# Designing a minibinder against a Knr4/Smi1-like protein

How do you hold on to a surface covered in charge? Our site mixes lysines and arginines with aspartates and glutamates, and scatters a few nonpolar patches among them. Any side chain we bring must compete with water, and burying a polar group without a partner carries a cost.

The target is a Knr4/Smi1-like domain-containing protein from Bacillota, possibly a single domain of it: MEFKDGSIIYPLPDDTLLSEKEGKWRINLPETYKEFIKKYNGGTPIKDSFKCNSHVYAIDRFLCILKVTGERDDEYYDIGVVRTQLDERIVFDENLVGTELLPIAVLFAGDFVCLDYRNNVEEPVVCVWNHEESSDLNPITYIVSNSFEEFLNMLTE

We start from a helical minibinder of 67 residues: RLEKLQRMIDRFVAQGDADALVNVRSSIPNDEYEALTEAELRELAAMLKAARRRLRREVEERHRRRQ

Predicted structure:
């Protein structure tokens, strides 16, 4: 899989950091996603397009996983920071323990691709979270694929 | 009780710890959380909302300055 030069965000996460995030988020990240993020943290893919809900979307960038944010220009693409920015628009309950929608890529025009754990914390599906239709405690999503691996295989130029 | 939680939240904001703010509930022992009154739960929710909005503004401000 090819990425735009200089788009990958360093340092790359290691297994220790990913395990820490899984604990904090109370989910299991797919093995294909962990293999992906350890190589291509925050990358902008050359094959960036996919279809969902009769619409063609384009990926601006995969989000990154950083140990430390703040004081760096690319913190805006950290998954945790993005979750803070989206606030209550990406959760269904203000008292949520764990994670239902985990944003993993930002799309042009401001929507996000998410791992969707609502039906299975072990094996999430992939969806698009729609920023215009979503409101506090009422996320609006559209299914894309049954796994992250299937999602990557859908991407075209 | 709420003062302790406020100090914890203030540390998360000062450190820029977005993960901690998103999942503050996970940082509170169940017995301590279940002991909160309905009024205290509403105040905690308001505190978390304010903290997330503060971090959101700080991130936006840093982004603007870098442009």

Every structure and every change in binding here is a computer prediction, not a measurement. We compare each candidate with the parent, the best design up to that point. Substitutions are always in the binder.

## Helices 2 and 4

Our first candidate combines V22Q in helix 2 with R53K in helix 4, and predicted binding is about the same. Glutamine rests against the target's R83, as valine does. Lysine gives up the arginine's salt bridge to target D87, which suggests that this link is dispensable. We keep the parent.

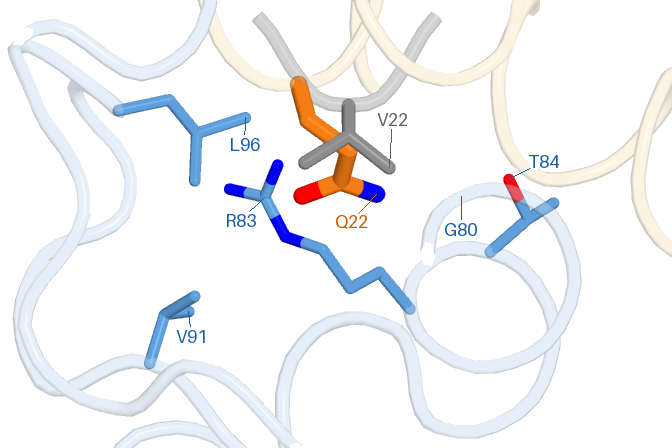
V22Q near target R83 and T84, with the old side chain gray, the new one orange and target residues blue. Throughout, dashed lines are the polar contacts of just the one model drawn; the text goes by what most predictions agree on, which may be fewer bonds.

Next comes R56Q in helix 4, which leaves predicted binding essentially unchanged. Glutamine keeps the arginine's contact with target Q85 and adds a hydrogen bond to its backbone, while the binder's R53 loses its salt bridge. Gain and loss may cancel, and the parent stays.

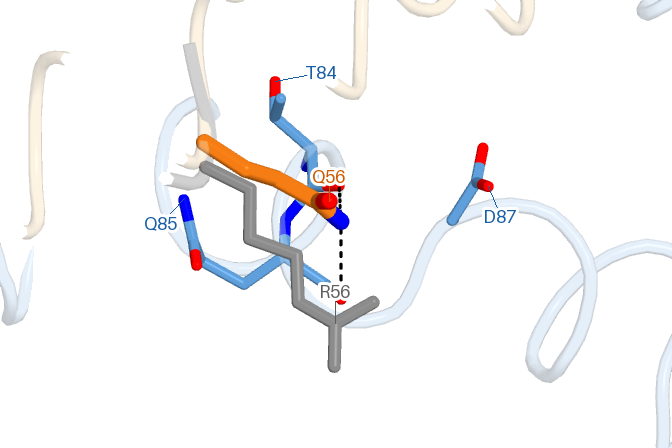
R56Q beside target T84, Q85 and D87.

Together, D19I, K49Y and L55Q are predicted to diminish binding. No reliable pose emerges, so we reason from the parent. There, D19 in helix 2 pairs with target K21 and hydrogen-bonds to W25; isoleucine can do neither. In helix 4, K49 grazes target E88 and L55 leans on T84. We cannot apportion the blame.

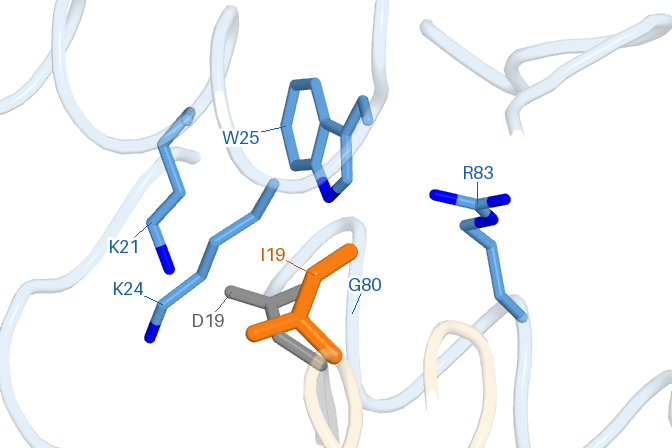
D19I laid onto the parent's pose, near target K21, K24, W25 and R83.

With N23W, R52Y and R66D, predicted binding is much weaker, and the binder's placement is uncertain. The loop residue N23 only brushes the target, but both helix 4 arginines form salt bridges: R52 with target D87 and E88, R66 with D73 and E75. Removing one charge and reversing the other plausibly hurts, though the bulky tryptophan could contribute.

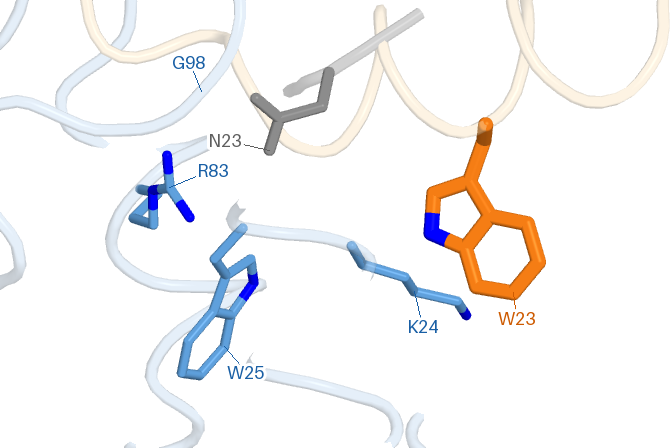
N23W laid onto the parent's pose, among target K24, W25, R83 and G98.

## Helix 2 and its flanking loops

V24P and S26T, in the loop after helix 2, are predicted to boost binding. Position 24 makes no lasting contact as valine or proline. At 26, serine's hydrogen bond to target R26 gives way to threonine lying against target K24. The binder's D19 now also reaches target K24 and R83, and its N23 hydrogen-bonds to the backbone of target V97, although binder R53 loses its salt bridge. Proline may stiffen the loop, but the credit belongs to the pair. This becomes the parent.

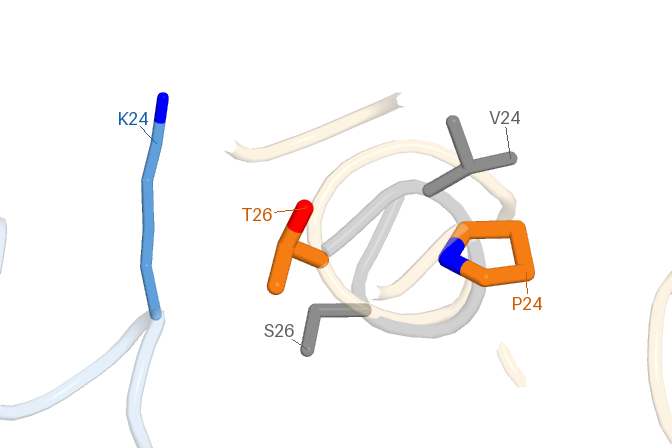
S26T and V24P near target K24, with the old binder laid onto the new pose.

In the loop before helix 2, G16D makes no real difference to predicted binding. Glycine's backbone hydrogen bond to target T69 disappears, and aspartate merely skims T69 and G70. That bond apparently matters little, and the parent stands.

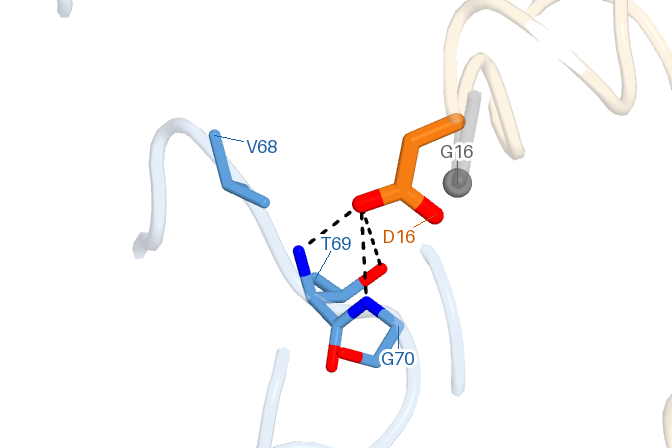
G16D beside target V68, T69 and G70.

Now take D19Y, V22Q and H63Y: predicted binding is far weaker, with no trustworthy pose. Tyrosine at 19 cannot keep the salt bridges to target K21 and R83. V22Q was tolerated earlier, so suspicion falls on position 19, or on helix 4's H63, which touches target Y76 in the parent.

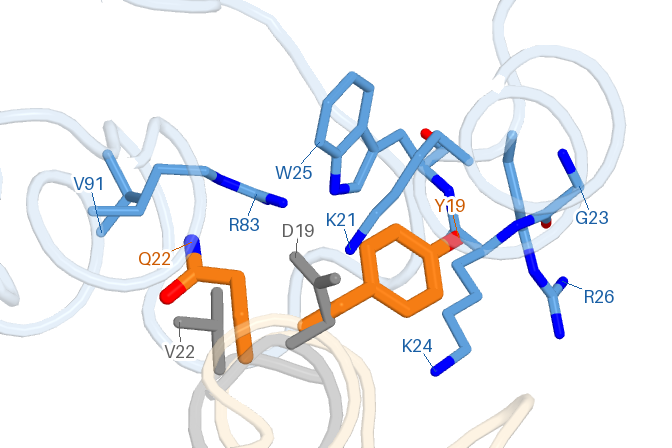
D19Y and V22Q laid onto the parent's pose, near target K21, W25 and R83.

Predicted binding holds level with S27A. Neither side chain at this loop position stays in touch with the target. The binder's D19 loses its bridge to target R83 at no evident cost, and we stay with the parent.

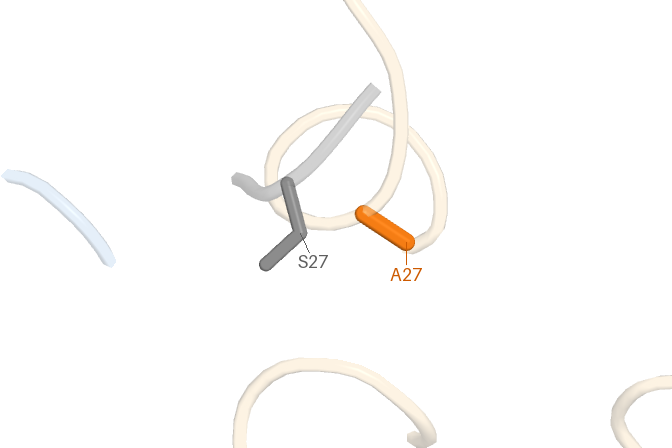
S27A, with no target residue close enough to draw.

## Along helix 4 and across the interface

The combination of A18F, K49E and L55Y is predicted to diminish binding, and it has no dependable pose. The small A18 in helix 2 sits against target G80 and V81, where a ring may not fit. K49E puts an acid opposite its former salt-bridge partner, target E88, while L55Y brings a larger, more polar group to T84. Any of these could be responsible.

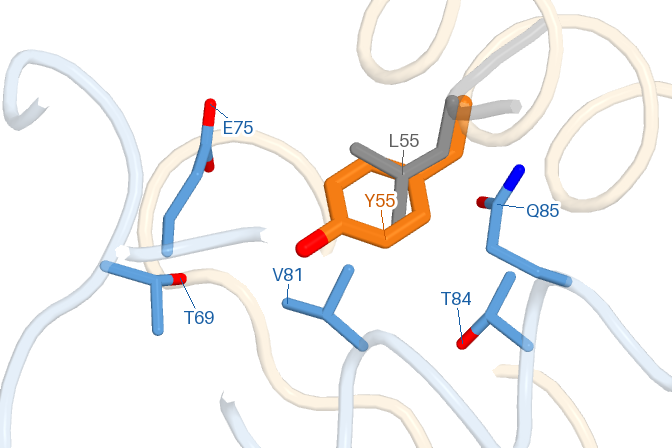
L55Y near target V81, T84 and Q85.

For D19Q, R25F and R66Y, predicted binding is sharply weaker. The model cannot place this candidate with confidence. Phenylalanine removes a positive charge close to target R26, but the other substitutions forfeit the salt bridges at 19 and 66, probably the greater effect.

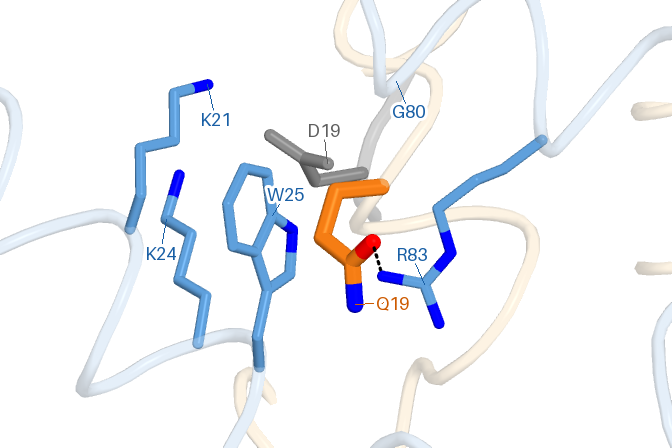
D19Q near target K21, K24, W25 and R83.

L55F alone is predicted to boost binding. Leucine contacts target T84, whereas phenylalanine spans both T84 and V81, so the ring probably covers more of this nonpolar patch. Elsewhere, binder A45 meets target E94 and binder K49 settles against E88, while binder V59 loses touch with target Y76. We carry F55 forward.

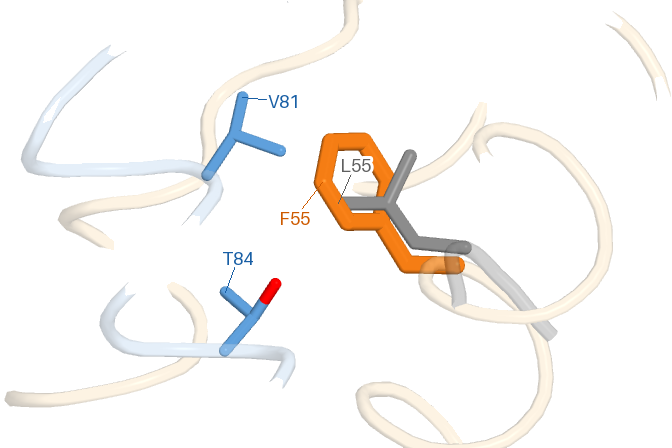
L55F beside target V81 and T84.

Pair R52K with V59E, and predicted binding is much weaker. No convincing pose remains. Lysine keeps the charge at 52 but lacks arginine's broad guanidinium, which serves target D87 and E88. Glutamate replaces a valine resting on target V81 and brings negative charge near E75. Both are plausible liabilities.

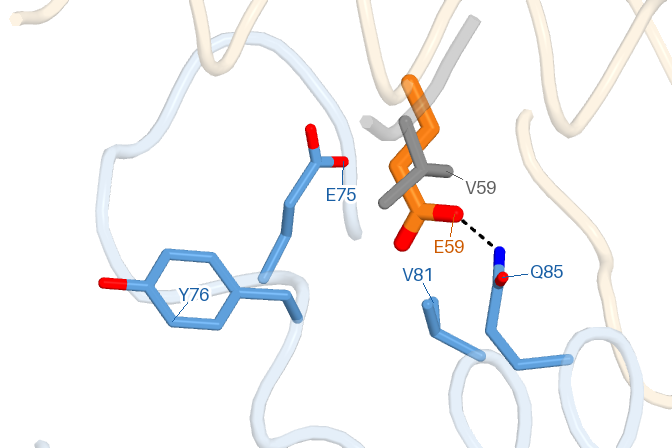
V59E among target E75, Y76, V81 and Q85.

R52Y by itself is predicted to diminish binding greatly, again leaving the pose unresolved. The parent's arginine lies along target T84 and bridges to D87 and E88. Tyrosine offers a surface but no positive charge, so we infer that this acidic spot needs the arginine's chemistry.

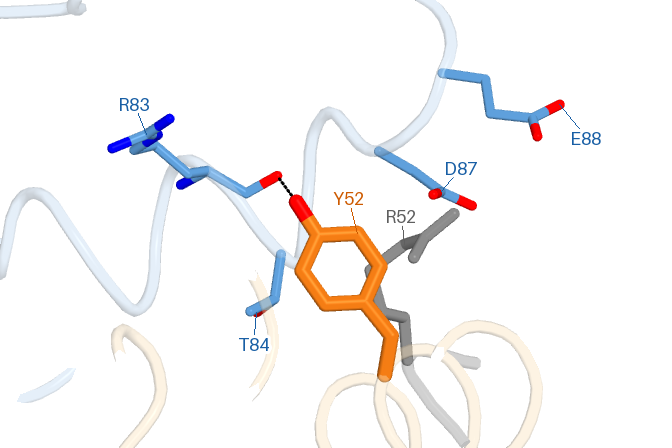
R52Y near target T84, D87 and E88.

## The basic pocket and the acidic edge

What about D19N? Predicted binding is far weaker. Asparagine is nearly the same shape as aspartate, and it keeps both the hydrogen bond and the packing with target W25. It loses the salt bridges to target K21 and R83 and the contact with K24, while distant contacts to target E94 and D136 also go. This points to the negative charge, and fits every other replacement we have seen at 19.

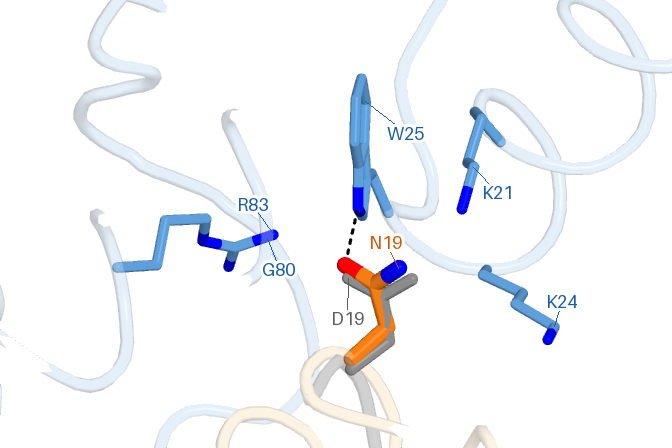
D19N among target K21, K24, W25 and R83.

T26Q, V59R and R66Y together are predicted to diminish binding. Glutamine keeps the contact with target K24 and adds a hydrogen bond to its backbone. Arginine at 59 trades target V81 for a salt bridge with E75, and binder H63 gains contacts nearby. Tyrosine at 66, however, only grazes target D73, abandoning the arginine's salt bridges and its hydrogen bond to the backbone of R72. The gains seem not to cover the losses.

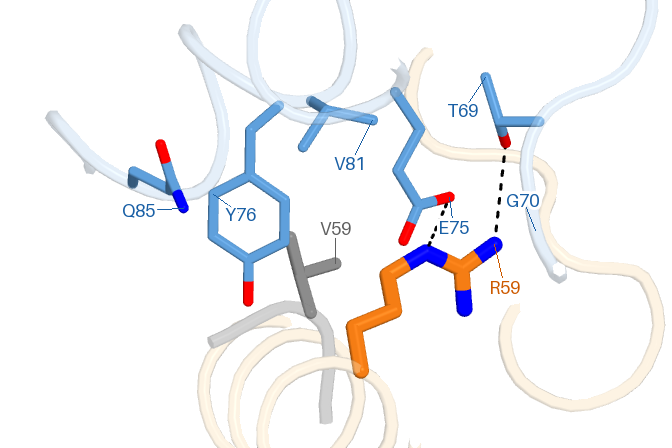
V59R near target E75, Y76 and V81.

With V59S, predicted binding is much weaker. Position 59 gains hydrogen bonds to target E75 and Y76 but loses the contact with V81. Nonpolar packing seems worth more here than polar bonds, consistent with the glutamate and arginine candidates.

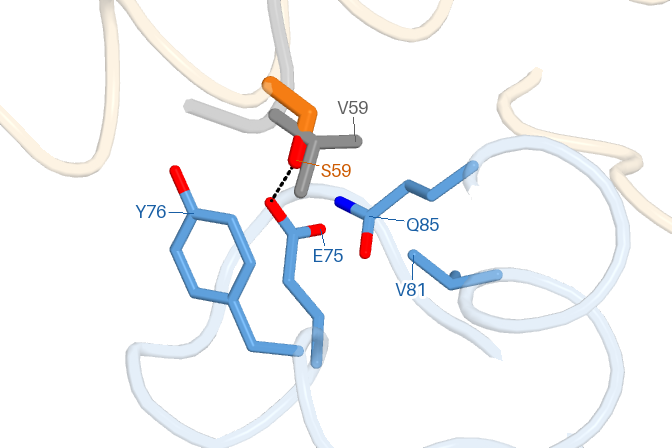
V59S near target E75, Y76, V81 and Q85.

D19L with R62L is predicted to diminish binding severely, and yields no credible pose. Leucine can replace neither D19's ionic links nor the salt bridge from R62, in helix 4, to target E75. Since position 19 is sensitive on its own, we learn little about 62.

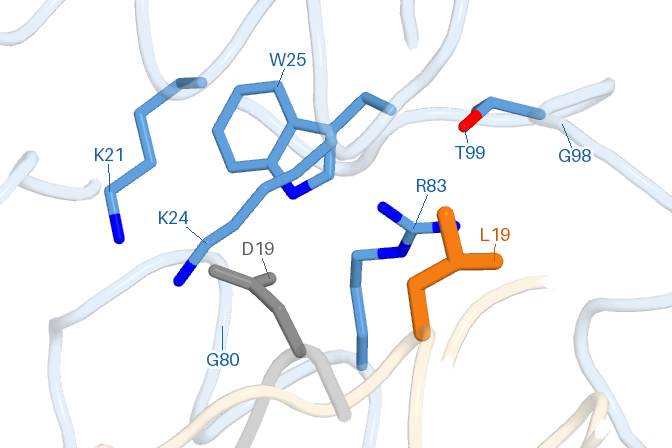
D19L among target K21, K24, W25 and R83.

## The rim and the outer surface

Combining G16D, S27A and E61A makes predicted binding stronger. As before, D16 gives up the backbone bond to target T69, and position 27 stays clear of the target, as does 61 in helix 4. The binder's R66 gains a hydrogen bond to the backbone of target G70. G16D and S27A were each neutral in an earlier parent, but E61A is untested alone, and the local contacts do not explain the gain. All three enter the parent.

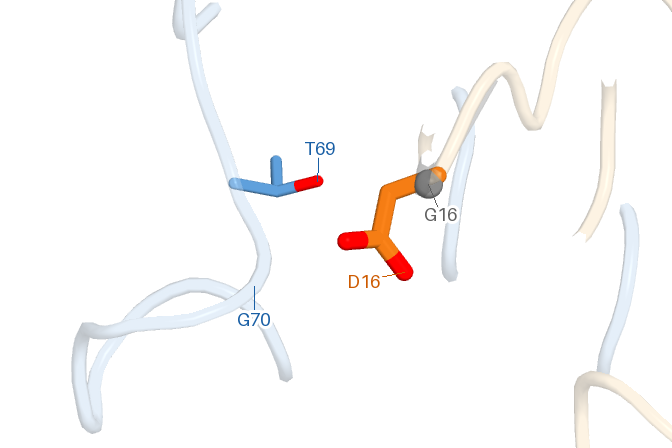
G16D beside target T69 and G70.

M8Q, R25K and E58Q are predicted to boost binding. Positions 8, in helix 1, and 58, in helix 4, have no persistent target contact before or after. Lysine at 25 still lies against target R26 and V97; it loses a backbone hydrogen bond to R26, but also the close approach of like charges. Binder V59 gains contact with target E75. Reduced repulsion may help, though no substitution is isolated. We keep all three.

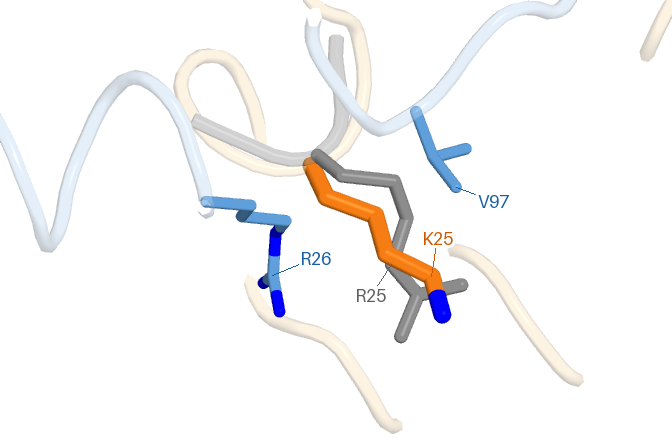
R25K beside target R26 and V97.

## What this target wants

That last candidate is our best, with a confidently modelled interface and predicted binding far stronger than at the start. It carries M8Q, G16D, V24P, R25K, S26T, S27A, L55F, E58Q and E61A.

Its sequence is: RLEKLQRQIDRFVAQDDADALVNPKTAIPNDEYEALTEAELRELAAMLKAARRRFRRQVEARHRRRQ

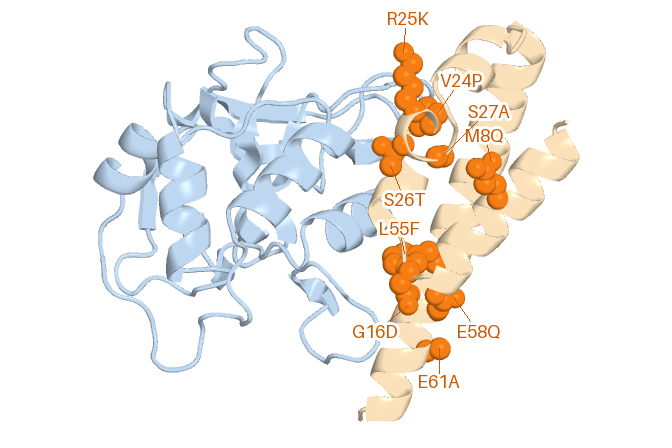
The final complex, with the target pale blue, the binder pale orange and side chains that differ from the start as orange spheres.

The predictions favor matched charges around a small nonpolar center. Single substitutions give the clearest evidence. The binder wants aspartate at 19, facing target K21 and W25, and arginine at 52, facing target D87 and E88. It also wants phenylalanine at 55 and valine at 59 to cover the patch around target V81 and T84.

Evidence from combinations is softer. It supports keeping the binder's A18 small, K49 positive beside target E88, and R62 and R66 against the acidic edge at target D73 and E75. It also favors P24, K25 and T26 in the binder's loop. Binder positions 16, 22, 27, 53 and 56 tolerate the changes tried.

Above all, the predictions advise against neutralizing the binder's D19 or R52, or putting a polar side chain at 59, even when it brings new hydrogen bonds.